Researcher: How does a small protein grip a site where exposed strand edges and greasy side chains lie among charged ones? The target is a bacterial SurA N-terminal domain-containing protein, and the binder has 69 residues.

Target: MARRGRVMFVGAALVLSLGARQAPPTGDLVDRVLAVAARQIVMLSDVRAFLELGLVEPPALGDPVAYTLTTLIERQLVLDEVGRYVVQEPSRGDVDTRLGKVIDHVGGERALAAVLPGVGFTVDDLRRVLQDDLRIERYLARRFPGARRPTEEELSDYVREHPDEFRTDGRRQTREDVLQAALDRLTQQFRQESIDDWVTSLTLRADVFRVP

Starting binder: MIIYFYDEGEKYFEIKPPKLTLREKRKILRKALFLLNPNFSDPSKFIKEGLPDISFFKKDGQLYLTVRR

The predicted pose of the binder on its target:
């Protein structure tokens, strides 16, 4: 019984040739496509880079790869939306300040130089990621400058539900100090919920494809 | 680049050189996606068929690209 056919592709930039039929390689995975979001490829190496460089903070429980993949998909949808507007570009100085924080996170310039090749990044690839983070932050600061003020009932409920969050150096806290801390935390929570709702709306209308 | 196909359902390509930068990997992956859907920006084909599993593997010092449905 004849084997099924071989495919030859001939092109100017890519030479494809037919050889003898071979079994599929069994070897070490180097990289793979995990998703396509807004016509951009998200690879396994992108996920690994974000984890290794501390560009994402996954929860202690759960799958850090799955969490980071979702974060990268959402990030790409946000970048696509942000790119629809004329935005002042972050300066090189702003990017270098952020790069300094990554350097501190990994343990110094020598540590960064060791990590980057392992995840397939150049320093310029990392700078581009940080520039995009700054674009997102600037957009979010304009679109979501604040949140509604919590009610006193909401503040009291928050304090009751989060007793460990209002401890300080073992000194007594005044009711005013506790309520101010709760106000700051809950206002930040409300802003984040508005951002998350907006990101969800982007996902509902976006072209996102995941590998099963 | 030297390319080997398996019959239906799985295709794979030998990649030379055996080490690639991130940019080179993205370029190859975009070409693979274009070959599977010539209107790469048209989601209708991926909606109906799903995103294929496209992977780089290394074996015996050689790098391969596989495409699996």
């Amino acid at each position: 019984m004849a084997r099924r056919g071989r495919v030859m592709f001939v092109g100017a930039a890519l030479v494809l040739s037919l050889g003898a039929r071979q079994a599929p390689p069994t070897g070490d995975l180097v990289d793979r496509v995990l998703a396509v979001a807004a016509r951009q490829i998200v690879m396994l190496s992108d996920v690994r880079a974000f984890l290794e460089l501390g560009l994402v903070e996954p929860p202690a429980l759960g799958d850090p790869v799955a969490y980071t993949l979702t974060t990268l998909i959402e990030r790409q949808l946000v970048l696509d939306e942000v790119g629809r507007y004329v935005v002042q570009e972050p300066s090189r100085g702003d990017v270098d300040t952020r790069l300094g924080k990554v350097i501190d996170h990994v343990g110094g310039e020598r540590a960064l130089a060791a990590v980057l090749p392992g995840v397939g990044f150049t320093v310029d690839d990392l700078r581009r990621v940080l520039q995009d983070d700054l674009r997102i932050e600037r957009y979010l600061a304009r679109r979501f400058p604040g949140a509604r003020r919590p009610t006193e009932e909401e503040l009291s409920d928050y304090v009751r539900e989060h007793p460990d969050e209002f401890r300080t150096d073992g000194r007594r806290q005044t009711r005013e100090d506790v309520l101010q801390a709760a106000l700051d935390r809950l206002t930040q929570q409300f802003r984040q919920e508005s951002i998350d709702d907006w990101v969800t709306s982007l996902t509902l209308r976006a072209d996102v494809f995941r590998v099963p | 680049m030297i390319i080997y196909f398996y019959d239906e359902g799985e295709k794979y390509f030998e990649i030379k050189p055996p080490k690639l930068t991130l940019r080179e990997k993205r370029k190859i992956l975009r070409k693979a996606l274009f070959l599977l859907n010539p209107n790469f920006s048209d989601p209708s084909k991926f909606i109906k068929e799903g995103l294929p599993d496209i992977s780089f593997f290394k074996k015996d010092g050689q790098l391969y690209l596989t495409v699996r449905r």

Modeller: It must match backbone hydrogen bonds, cover nonpolar surface and find partners for buried charges. All structures and outcomes here are inferred from predictions, not measured. Each round edits the best binder so far, the parent sequence.

Researcher: Ser41, in a loop, grazes target Arg39, and Phe57, on the third strand, rests on target Leu29. Does Ser41Glu with Phe57Leu gain or lose affinity?

Modeller: Neither; predicted affinity is conserved, and the parent sequence stays. Glu41 lies against target Arg39 and Leu57 keeps the old contact, so the ring seems unnecessary.

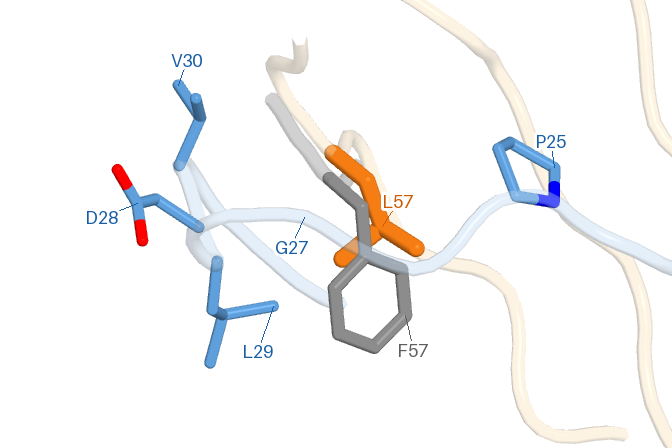
Phe57Leu near target Leu29, with the old side chain gray, the new one orange and target residues blue. The close-ups each come from a single predicted structure, whose polar contacts are dashed; the discussion ignores those that don't recur across predictions.

Researcher: Arg26, on the first helix, pairs with target Asp46 and hydrogen-bonds to the target's Ile41 backbone. Phe46 touches target Phe209, Leu51 the nonpolar patch around target Val36, and Tyr64 target Pro25. Which way does affinity move with Arg26Gln, Phe46Tyr, Leu51Asp and Tyr64Arg?

Modeller: Sharply downward in the prediction, with no reliable placement of the binder. Removing a salt bridge and putting a carboxylate against nonpolar surface could both hurt.

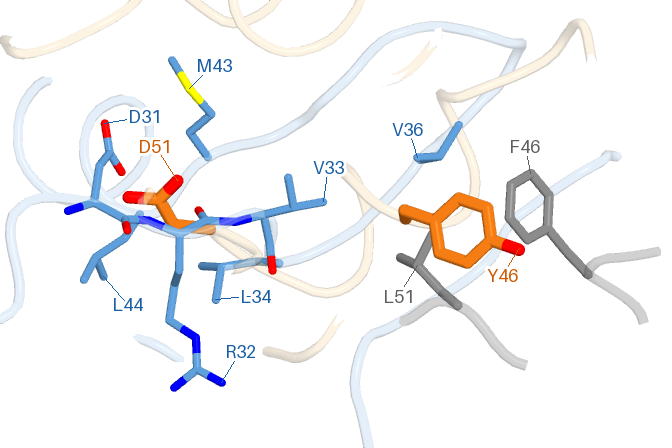
Leu51Asp and Phe46Tyr laid onto the earlier pose, near target Val33 and Val36.

Researcher: What's the likely effect of Asp7Ser, Glu8Gln, Arg26Phe and Arg30Gln? Besides Arg26's links, Asp7 only brushes target Gly5, Arg30 brushes target Gln40 and Ile41, and Glu8 has no stable partner.

Modeller: Likely a loss in binding. The binder shifts, and Phe26 finds no lasting contact. A phenyl ring can replace neither arginine's charge nor its hydrogen bond, which may explain the decline.

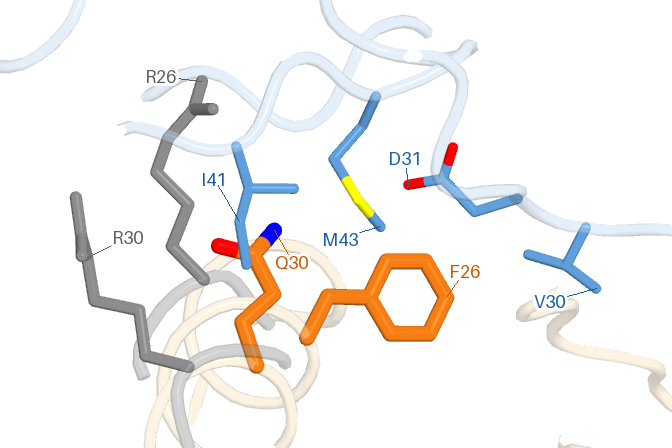
Arg26Phe and Arg30Gln near target Ile41 and Met43, with the old binder laid onto the new pose.

Researcher: Characterise Ile3Leu with Pro43Leu. Ile3, on the first strand, meets target Leu16; Pro43, on the second helix, meets target Asp207 and Phe209.

Modeller: Neutral: modelled binding is essentially unaltered. The pose moves and Leu3 loses its contact, while Leu43 covers the same residues as proline, apparently an even exchange.

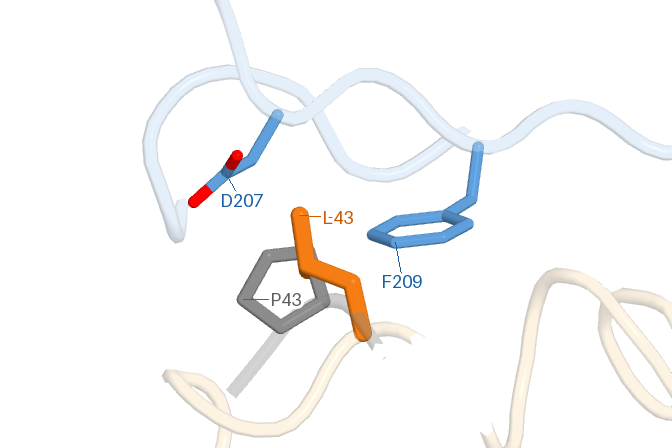
Pro43Leu beside target Asp207 and Phe209.

Researcher: Leu29 touches target Val33 and Met43, Phe40 target Val36 and Arg39, and Ser41 grazes that arginine. Leu51 covers target Ala35, Val36 and Phe209 through Val211. I only have budget for improvements. Do Leu29Ile, Phe40Val, Ser41Leu and Leu51Lys qualify?

Modeller: They do; predicted binding goes up, and this becomes the parent sequence. Ile29 sits on target Ile41 and Met43, Lys51 keeps only target Phe209, and Val40 and Leu41 hold nothing steadily. The binder resettles, with Leu22 gaining target Ser45, Asp46 and a backbone hydrogen bond to Gly120. That seating may be the benefit, though no single edit can be credited.

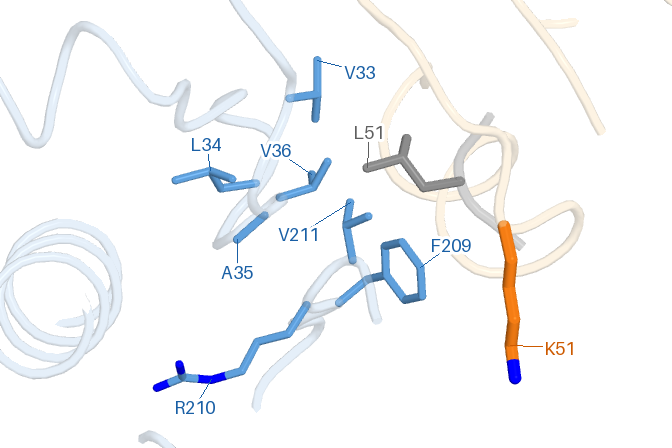
Leu51Lys near target Val36, Phe209 and Val211.

Researcher: Arg23 lies on target Asp125, close to the like charge of target Arg128, and Asp53 pairs with target Arg32. Do Arg23Glu and Asp53Glu gain or lose affinity?

Modeller: Neither, by the prediction, so they are set aside. Glu23 only skims the target and Glu53 loses the salt bridge. With both target charges nearby, position 23 may simply trade one repulsion for another.

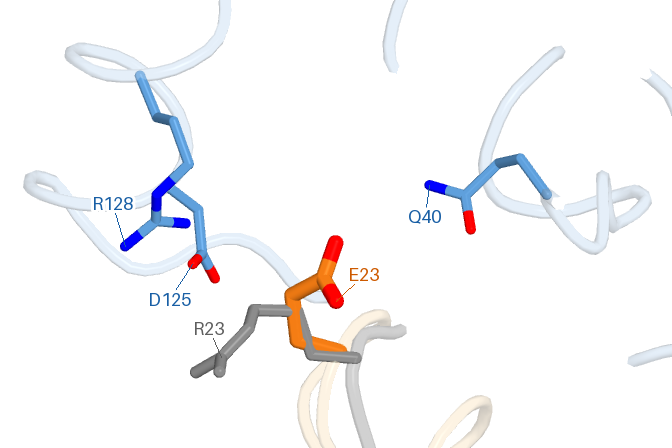
Arg23Glu near target Gln40, Asp125 and Arg128.

Researcher: On the first helix, Lys25 pairs with target Asp31 and touches target Met43, while Ile28 has no steady partner. Where does affinity go with Lys25Arg and Ile28Val?

Modeller: Upward, as modelled, and both enter the parent sequence. Arg25 keeps the salt bridge and adds a hydrogen bond to target Ser45, plausibly because its broad guanidinium group can serve both. Val28 stays unengaged, but the pose shifts and the first strand gains contacts, so the cause isn't isolated.

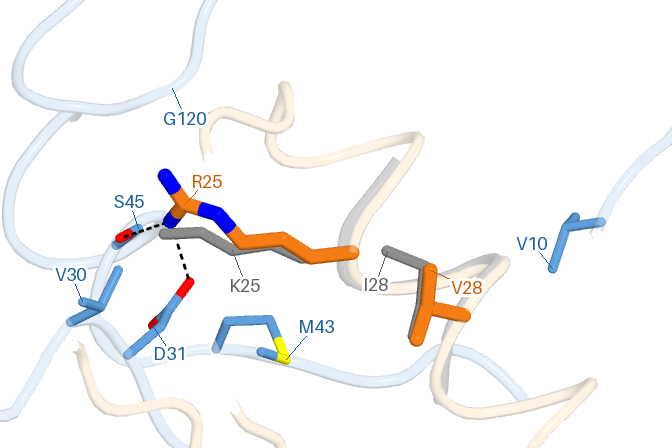
Lys25Arg and Ile28Val, with target Asp31, Met43 and Ser45.

Researcher: What should I expect from Leu22Phe, Arg26His, Phe57Leu and Arg68His? Leu22 nestles among target Met43, Ser45, Asp46, Gly120 and Phe121. Arg26 still holds target Asp46 and Ile41, Phe57 now touches target Pro24 and Gly27, and Arg68 grazes that proline.

Modeller: Likely a large loss in binding. Phe22 gives up target Met43, Ser45 and the backbone bond, and His26 makes no salt bridge. Leu57 moves to target Leu29, and His68 changes little. The phenyl ring may be too bulky, and histidine too short and weakly charged.

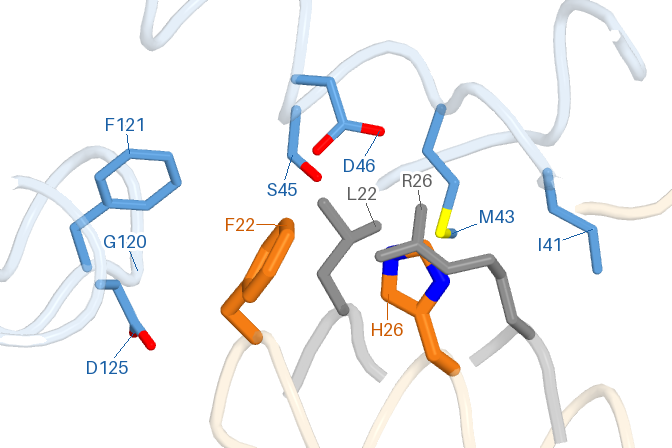
Leu22Phe and Arg26His, with target Met43, Asp46, Gly120 and Phe121.

Researcher: How would you characterise Arg26Lys with Ile54Val? Arg26 has those same partners, and Ile54 pairs backbone to backbone with target Val33.

Modeller: Neutral: predicted binding holds, and the parent sequence stands. Lys26 keeps the salt bridge and hydrogen bond, and Val54 keeps the strand pairing. Unlike glutamine, phenylalanine and histidine, lysine supplies a long positive side chain, probably what position 26 needs.

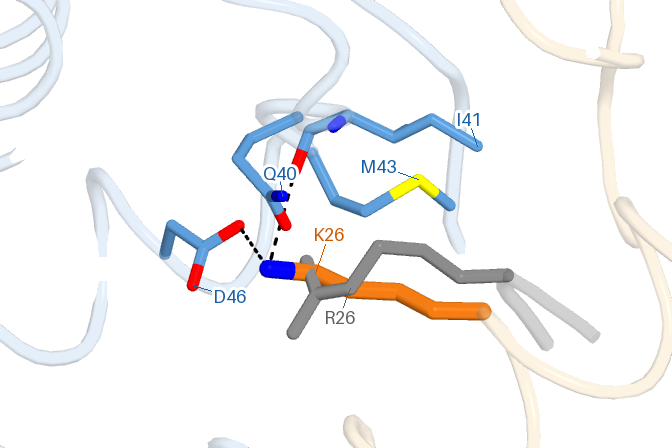
Arg26Lys beside target Ile41 and Asp46.

Researcher: Ile2 skims target Val7 through Val10, and Thr21 skims target Thr122. Lys48 pairs with target Asp207, and Phe56 lies along target Val30 and Asp31, touching Met43. Are Ile2Leu, Thr21Tyr, Lys48Ile and Phe56Tyr worth the budget?

Modeller: No; computed binding falls steeply. Leu2 disengages and Tyr21 reaches target Phe121 and Thr122. Ile48 cannot form the salt bridge, and Tyr56 keeps its backbone bonds but stops packing against target Val30. The lost charge or a hydroxyl in nonpolar surroundings could be responsible.

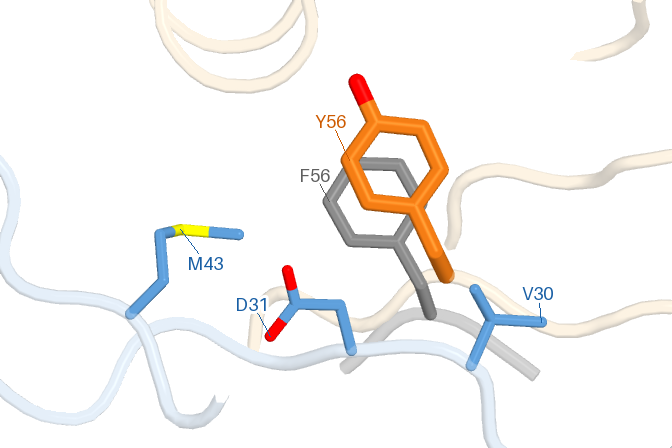
Phe56Tyr with target Val30, Asp31 and Met43.

Researcher: Ile2 has only that light contact, and Glu8, in a loop, now pairs with target Arg3. Is affinity gained or lost with Ile2Arg and Glu8Gln?

Modeller: Neither; it is predicted to be conserved, so neither is kept. Arg2 rests on target Met8, and Gln8 hydrogen-bonds to the target's Ala20 backbone. The new contacts may offset the lost charge pair.

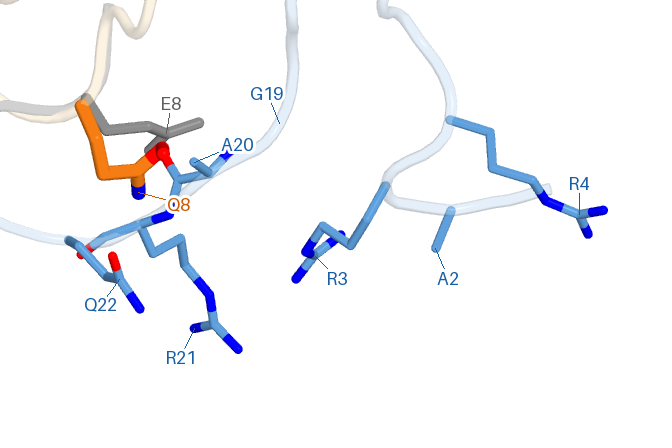
Glu8Gln with target Arg3, Ala20, Arg21 and Gln22.

Researcher: Which direction does affinity take with Glu8Leu, Tyr12Phe, Leu22Met and Lys48Tyr? Glu8 pairs with target Arg3 and Lys48 with target Asp207. Tyr12 bonds to the target's Gln22 backbone, and Leu22 fills its niche by target Phe121.

Modeller: Far downward, in the prediction. Leu8 and Tyr48 disengage, Phe12 cannot make the hydrogen bond, and Met22 keeps the packing but not the backbone bond. Arg25 also loses target Ser45. These polar losses may add up.

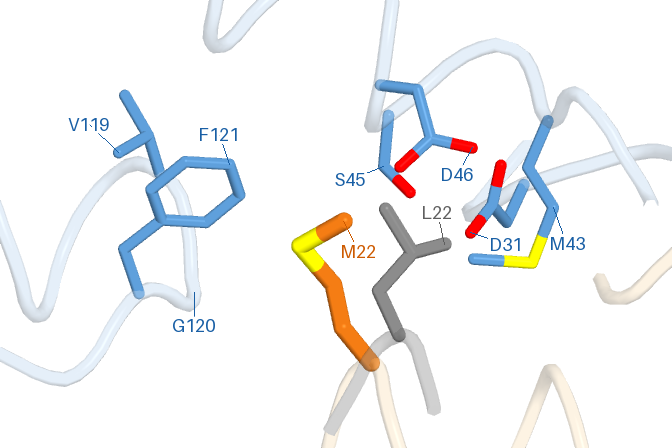
Leu22Met among target Met43, Ser45, Gly120 and Phe121.

Researcher: Arg30 now bonds to the target's Arg39 backbone and leans on target Ile41. Lys51 touches target Phe209, Lys59 target Pro25, and Tyr64 grazes target Arg21. What's the likely effect of Arg30Glu, Lys51Arg, Lys59Pro and Tyr64Phe?

Modeller: Likely a severe loss in binding, with no dependable pose. Glutamate cannot donate arginine's hydrogen bond, and proline may disrupt the third strand; either could contribute.

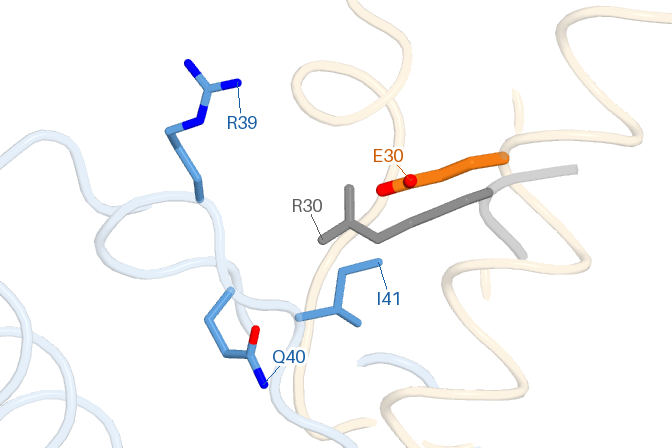
Arg30Glu laid onto the earlier pose, near target Arg39, Gln40 and Ile41.

Researcher: Characterise Arg30Asp with Leu63Phe. Arg30 holds target Arg39 and Ile41, while Leu63, on the fourth strand, touches target Val30.

Modeller: Strongly unfavourable: modelled binding suffers. Asp30 loses contact and the binder shifts, while Phe63 still meets target Val30. Both acidic replacements accompany large losses, suggesting position 30 prefers a long hydrogen-bond donor, though the added bulk at 63 may matter too.

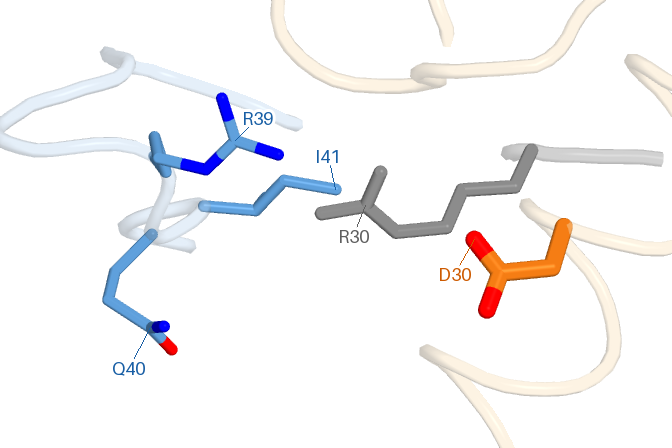
Arg30Asp near target Arg39, Gln40 and Ile41.

Researcher: Ile29 covers target Ile41 and Met43, Lys31 touches target Val10, Asp42 pairs with target Arg39, and Phe57 meets target Pro24 and Gly27. Do Ile29Val, Lys31Glu, Asp42Asn and Phe57Trp qualify as an improvement?

Modeller: They don't; predicted binding goes down. Val29 trades target Met43 for Val33, Glu31 disengages, Asn42 loses the charge pairing, and Trp57 spans target Gly27 through Leu29. Arg26 also loses its backbone partner, so a loosened helix contact may be involved.

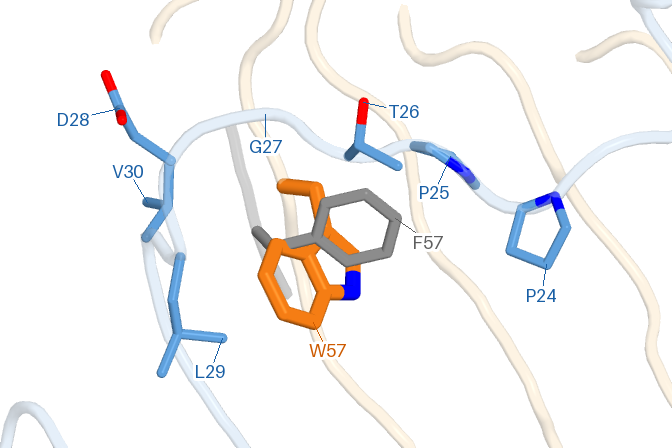
Phe57Trp along target Pro24 through Val30.

Researcher: On the first two strands, Tyr4 touches target Val7, Phe5 pairs with the target's Arg6 backbone, Tyr12 bonds to target Gln22, and Glu14 pairs with target Arg21. Do Tyr4Ala, Phe5Asn, Tyr12Ala and Glu14Ile gain or lose affinity?

Modeller: Neither; computed affinity is about the same, and the parent sequence stays. All four positions let go, while Glu10 and Arg68 find hydrogen bonds to target Thr26 and Ala23. Contacts with the target's N-terminal stretch seem replaceable.

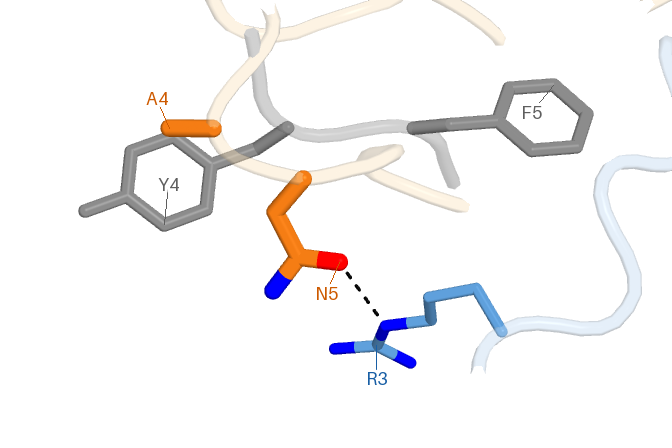
Tyr4Ala and Phe5Asn with target Arg3, the old binder laid onto the new pose.

Researcher: Which design is best overall?

Modeller: The one carrying Lys25Arg, Ile28Val, Leu29Ile, Phe40Val, Ser41Leu and Leu51Lys. Its interface is confidently modelled, and it is predicted to bind far better than the start.

Final binder: MIIYFYDEGEKYFEIKPPKLTLRERRKVIRKALFLLNPNVLDPSKFIKEGKPDISFFKKDGQLYLTVRR

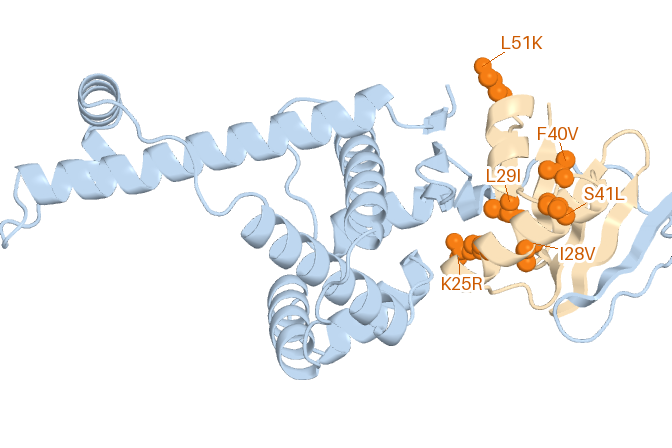
The final complex, with the target pale blue, the binder pale orange and side chains that differ from the start as orange spheres.

Researcher: What does this target want from a binder?

Modeller: The predictions favour a first helix with long positive side chains: Arg25 for target Asp31 and Ser45, arginine or lysine at 26 for target Asp46, and Arg30 for the target's Arg39 backbone. Alongside them, they favour aliphatic Leu22 by target Phe121 and Ile29 over target Ile41 and Met43.

The binder's third strand pairs with the target's backbone through positions 54, 56 and 58, with isoleucine or valine at 54 and Phe56 covering target Val30. Lys48 opposite target Asp207 also looks worth keeping, while the first two strands appear more forgiving.

The predictions discourage acids at 30, loss of charge at 26 or 48, a ring at 22 and proline in the pairing strand. Each was tried alongside other edits, so these preferences remain inferences.